# Editing a minibinder against a Nif11 domain-containing protein

The target is a Nif11 domain-containing protein from Cyanophyceae.

Target sequence: MAKQNAAQLLKAVKENQALKQRLKATENPEAFIKIAKESGYDFTQEELETEINKLSEEDLAAIINPGWGPRKHIHPR

Starting binder sequence: MSLIRRIANQMTKALEQNGMDEYPLFREIRDILRKVRDGPESDYERFANELMAKGRDLRDFVNEYESDFLFSFFMFFNILLLFLPSHIAHQ

The two are predicted to dock like this:
Amino acid sequence: MAKQNAAQLLKAVKENQALKQRLKATENPEAFIKIAKESGYDFTQEELETEINKLSEEDLAAIINPGWGPRKHIHPR
Amino acid sequence: MSLIRRIANQMTKALEQNGMDEYPLFREIRDILRKVRDGPESDYERFANELMAKGRDLRDFVNEYESDFLFSFFMFFNILLLFLPSHIAHQ
């Protein structure tokens, strides 16, 4: 649990379309983080720093790129 | 390597792994992220301003596609901006 704050946020927003849409509409980091906290993902900047510092580089890479594969490609429509 | 640099490094790698350098927006963001990864902390305020200037275009791109990677990238884009010297971001 202590190492999962950013991963927990990512998981929660995938399960909550209204939250995902609110986060996708933000233009600044304070609004983005505030919306996440209002939705029950209670972490401070210090806690987030602590949790990320505990992650191996492999774990951090997996959180940032959850779908990494040899042929990942983002197509326009 | 500091937390900020570690995040910038992994975001840069994620862009390369997903082939995002075919998009000018992501080439620009990648170049800024490389500066955060490799550059002096005395320049973090300037780097944050450069990244913040890309925020609207990144938001629009992320909203056009359904991609777990793009959403994760956008989340960490905002987290990185929170961690850089934020006195400019609060203005």

Every structure and every effect on binding described here is a computed prediction, not a measurement.

## Candidate 1: F74Q/P85K

Q: What is F74Q/P85K predicted to do to binding?

A: It enhances predicted binding, and this candidate becomes the working design. On binder helix 4, F74 lies against target K24 and F32. Q74 gives up F32 but hydrogen-bonds to the backbone of target K24 and T26. Binder P85 has no steady partner, whereas K85 meets target P29 and forms a salt bridge with E30. Either edit could supply the gain through its new polar contacts.

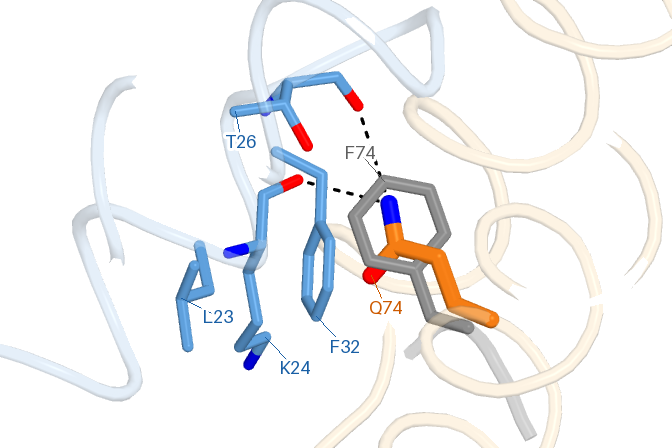
F74Q beside target L23, K24, T26 and F32, with the old side chain gray, the new one orange and target residues blue. In every panel, a dashed line is a polar contact in that particular model; the text follows the consensus of the predictions, so the two can differ.

## Candidate 2: K13L/A48V

Q: Relative to the working design, is K13L/A48V a tighter or looser predicted binder?

A: Tighter in the model, and both edits carry forward. Neither position, on binder helices 1 and 3, touches the target steadily before or after. Binder M52 gains contact with target P29, but the contacts offer no direct explanation.

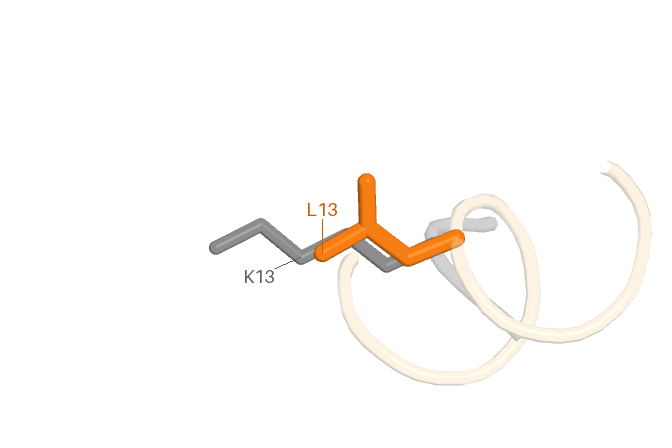
K13L, with no target residue near enough to draw.

## Candidate 3: F71Y/F83M

Q: Would F71Y/F83M make predicted binding worse or better?

A: Worse, so the working design stands. Binder Y71 keeps target K20 and K24 but loses the nonpolar V13 and L23. Binder F83 spans target Q45, L48, E49 and I52, while M83 reaches only E49. Both helix 4 edits shed hydrophobic contact, and either may be responsible.

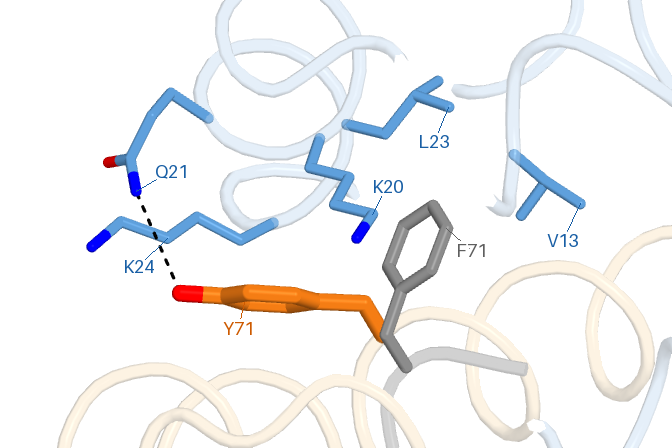
F71Y among target V13, K20, Q21, L23 and K24.

## Candidate 4: D31N

Q: Is D31N expected to give the target a stronger partner?

A: No, a roughly equivalent one is predicted, and the edit is not kept. This site on binder helix 2 has no lasting target contact in either form, which may be why removing its charge matters little.

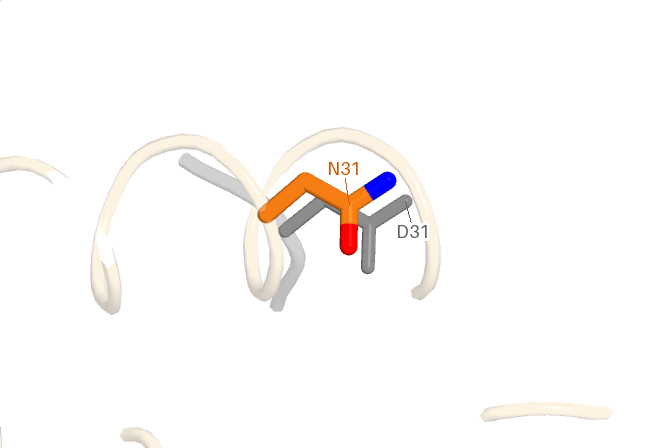
D31N, with no target residue close enough to show.

## Candidate 5: D21E

Q: After D21E, does the modelled binder attach better than before?

A: No, it is predicted to attach about as before, so D21 stays. The edit lengthens an acidic side chain in a binder loop, and neither version engages the target consistently.

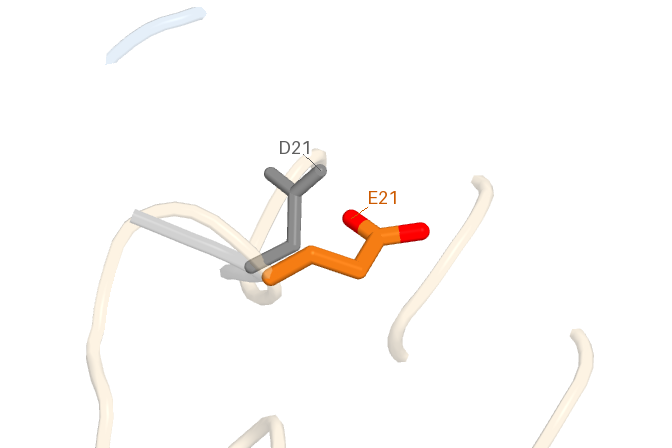
D21E, with no target residue within drawing range.

## Candidate 6: N18R/S67M

Q: Would the N18R/S67M candidate be expected to lose grip on the target?

A: No, its predicted grip stays about the same, and neither edit is adopted. Binder R18 preserves the hydrogen bond to target N65, adds one to the P66 backbone and leans on W68. Binder S67 only grazes target I74, and M67 has no steady partner. Extra contacts need not improve a design.

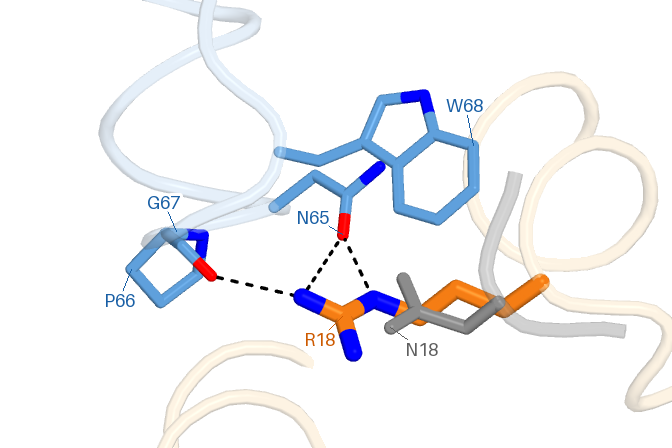
N18R beside target N65, P66, G67 and W68.

## Candidate 7: A14L/N78E

Q: How does A14L/N78E affect computed binding?

A: It greatly impairs computed binding and is dropped. Binder N78 rests against target P29 and F32, whereas E78 merely brushes N28 and P29. Binder L14 adds target I64 to its N65 contact, but binder Q17 and N18 lose their hydrogen bonds to N65. Charge beside a nonpolar patch, crowding on helix 1, or both could be the cause.

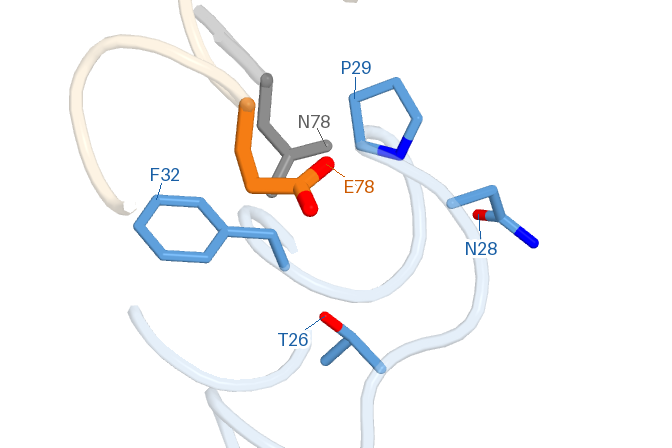
N78E near target T26, N28, P29 and F32.

## Candidate 8: Q10Y/F76V

Q: Is Q10Y/F76V predicted to bind more tightly or more loosely than the working design?

A: Far more loosely in the model, so it is set aside. Binder Y10 retains the hydrogen bond to target E57 and contact with L60 and A61. Binder F76 covers target L60, I63 and I64, but V76 touches only I64. Valine probably underfills this hydrophobic patch, though tyrosine may share the blame.

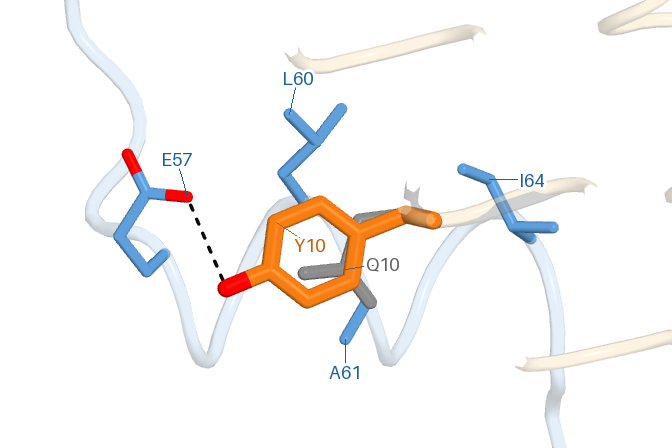
Q10Y beside target E57, L60, A61 and I64.

## Candidate 9: Q10K/F71W

Q: Hypothetically, would Q10K/F71W make this a worse or a better binder?

A: Worse, by prediction, and neither edit stays. Binder K10 replaces the hydrogen bond to target E57 with a salt bridge and also reaches I64. Binder W71 touches the same target residues as F71. The contacts alone do not explain the decline.

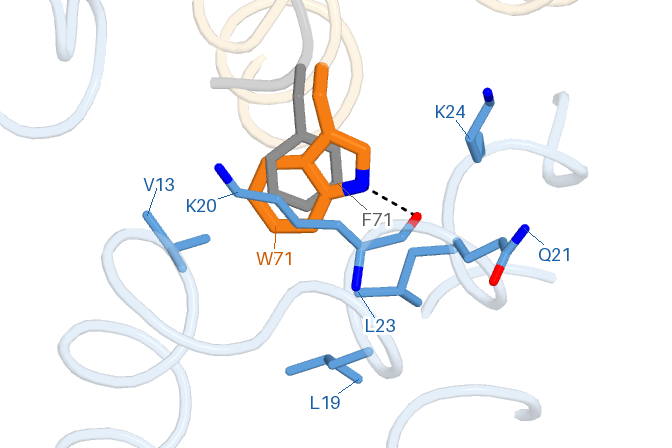
F71W among target residues including V13, K20, L23 and K24.

## Candidate 10: N63D/F69Q

Q: Does N63D/F69Q give the target a stronger predicted partner?

A: No, a comparable one in the model, so the working design is unchanged. Binder D63 loses the hydrogen bond to the target K24 backbone. Binder position 69 moves from target N65 to P66 and W68, and binder N18 and M20 also pick up W68. The losses and gains may offset each other.

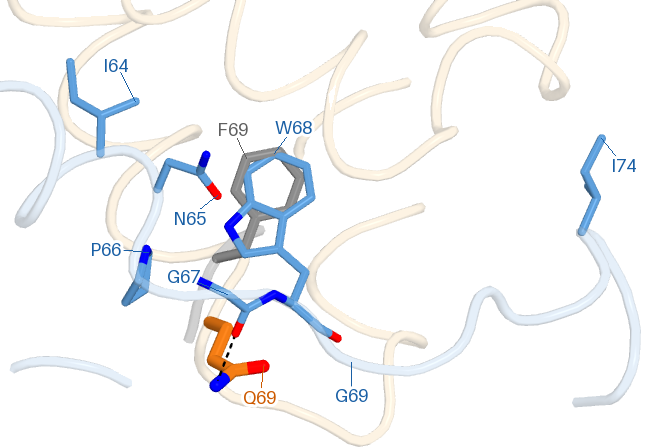
F69Q near target residues including N65, P66 and W68.

## Candidate 11: F83Y

Q: With F83Y, is the binder expected to attach better?

A: No, it is predicted to attach less well, and F83 stays. Binder Y83 gains a hydrogen bond to the target E49 backbone, but both it and binder I79 lose target I52. Methionine at 83 also loses I52, suggesting that this hydrophobic contact is worth more than the added bond.

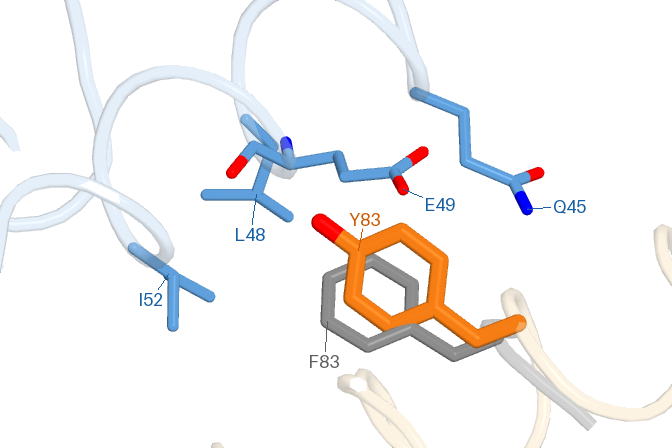
F83Y against target Q45, L48, E49 and I52.

## Candidate 12: M11I/S72L

Q: Would M11I/S72L loosen the binder's modelled grip?

A: Yes, its modelled grip loosens, and the edits are discarded. Binder position 11 touches target I64 either way. Binder S72 hydrogen-bonds to the target I63 backbone and sits against I64 and P66, while L72 keeps only P66. Leucine has no hydroxyl to make that bond, a plausible cause, although the edits are not separated.

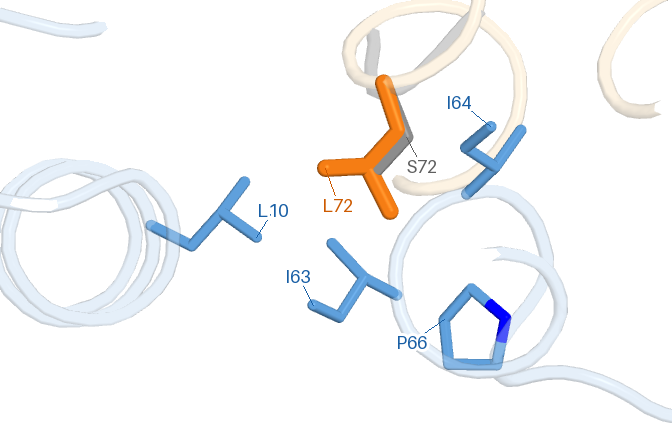
S72L near target L10, I63, I64 and P66.

## Candidate 13: F76R

Q: What does F76R do to predicted binding?

A: It severely impairs predicted binding, so F76 stays. Binder R76 still touches target I63 and I64 but loses L60. Helix 1 also gives up contacts, including the hydrogen bond from binder R6 to target N53. This lone edit shows that position 76 matters, probably because a flexible, charged chain fits the hydrophobic patch less well than a phenyl ring.

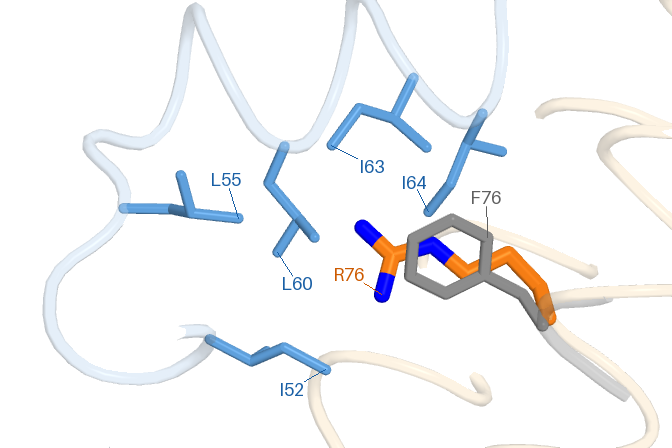
F76R among target I52, L55, L60, I63 and I64.

## Candidate 14: L70W

Q: Compared with the working design, is L70W a tighter or looser computed binder?

A: Looser, as computed, and it is not kept. Binder W70 maintains contact with target I74 and adds a hydrogen bond to its backbone, but binder S72 no longer nestles against target I64 and P66. The larger ring may disturb how the start of helix 4 sits.

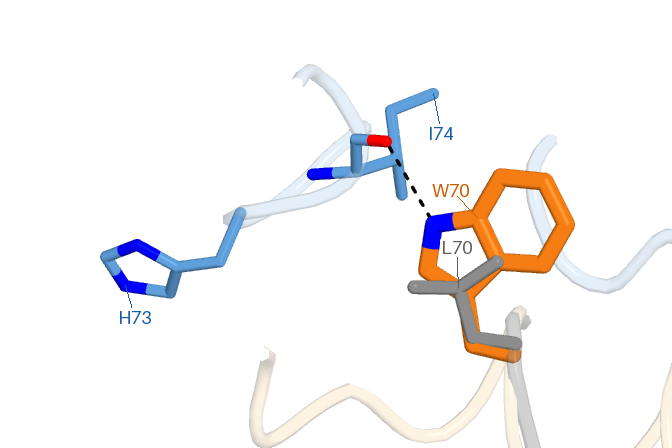
L70W beside target H73 and I74.

## Candidate 15: F76W/L81H

Q: Would predicted binding be worse or better with F76W/L81H?

A: Much worse, and both edits are dropped. Binder W76 trades target L60 for I52, while binder H81 still touches target P29. Binder R6 again loses its bond to target N53. Alongside valine and arginine, this suggests that position 76 depends on shape as well as hydrophobicity, though L81H may contribute.

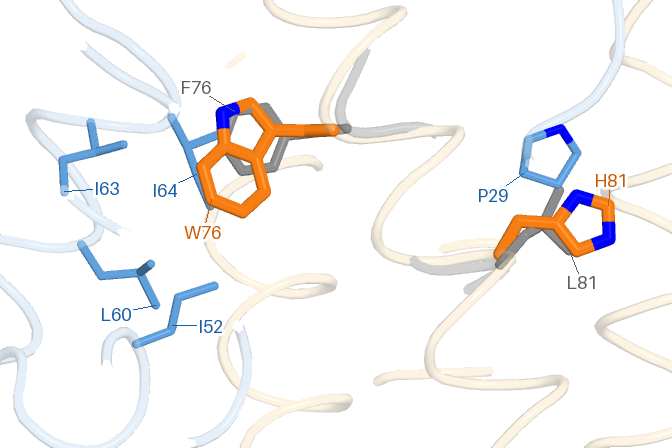
F76W/L81H with target P29, I52, L60, I63 and I64.

## Candidate 16: F69E/F71A

Q: Does F69E/F71A offer the target a stronger modelled partner?

A: No, a weaker one is predicted, so the working design stands. Binder A71 keeps target K20 and K24 but no longer reaches V13 and L23. Binder E69 shifts to target P66 and W68, as Q69 does in a candidate with little net change. That points toward the missing ring at 71, without excluding the new charge.

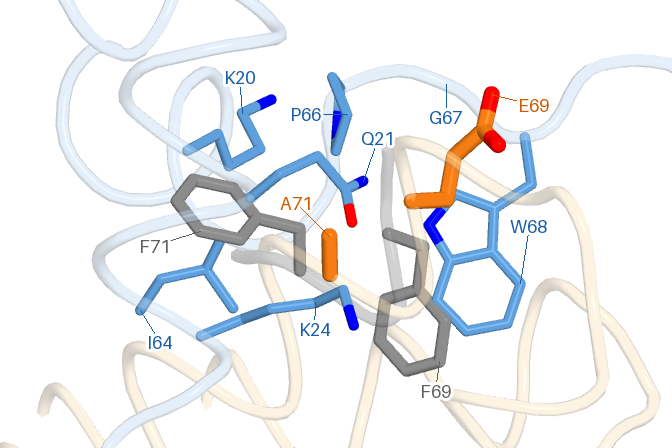
F69E/F71A near target residues including K20, K24, P66 and W68.

## Candidate 17: S86A

Q: After S86A, is the binder predicted to attach better than before?

A: Yes, far better in the model, and S86A joins the working design. On binder helix 4, a hydrogen bond to target Q45 gives way to simple packing against it. Elsewhere, binder I7, Q17 and M52 gain target L60, W68 and N28, respectively. Alanine favors helices more than serine does and may help seat the binder, but the local contact hardly explains so large a gain.

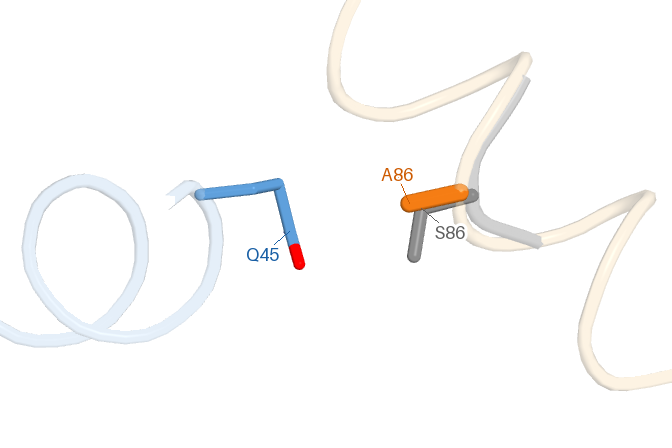
S86A beside target Q45.

## Candidate 18: S72G/F73R

Q: If S72G/F73R were made, would it be expected to lose grip?

A: Yes, its predicted grip loosens sharply, and it is rejected. The binder shifts on the target. Binder G72 loses serine's bond to the target I63 backbone and its contacts with I64 and P66. Binder F73 skims target I64, while R73 finds no steady partner. Glycine's flexibility or the new charge could also unsettle helix 4.

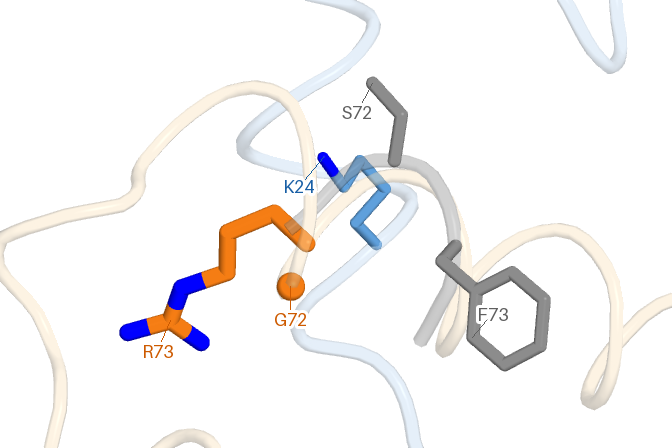
S72G/F73R with target K24, the old binder overlaid on the new pose.

## What this target wants from a binder

The best design is candidate 17, carrying K13L/A48V/F74Q/P85K/S86A. It is predicted to bind far better than the start, with a confidently modelled interface.

Final sequence: MSLIRRIANQMTLALEQNGMDEYPLFREIRDILRKVRDGPESDYERFVNELMAKGRDLRDFVNEYESDFLFSFQMFFNILLLFLKAHIAHQ

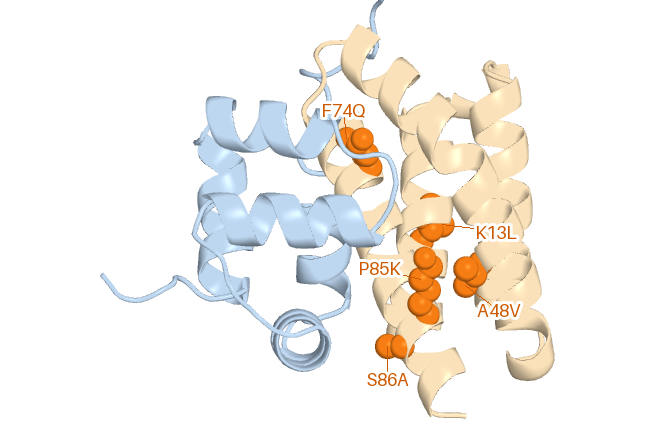
The final complex, with the target pale blue, the binder pale orange and side chains that differ from the start as orange spheres.

The predictions favor an interface built on binder helix 4, with phenylalanine at three sites: F71 against target V13 and L23, F76 against I52, I63 and I64, and F83 against L48 and I52. Single edits support F76 and F83, while the case for F71 rests on paired edits.

Around these rings, they favor a small alanine at binder position 86 and, on paired evidence, well-placed polar side chains: S72 and Q74 bonding to target backbone, neutral N78 beside target P29 and F32, and K85 opposite target E30. The best design also retains binder R6 and Q10 at target E57, Q17 and N18 at target N65, and R56 and R59 at target E27.

The predictions argue against resizing the phenylalanines or making them polar, replacing S72, and putting tryptophan at 70. They also disfavor gaining a hydrogen bond at the expense of existing packing.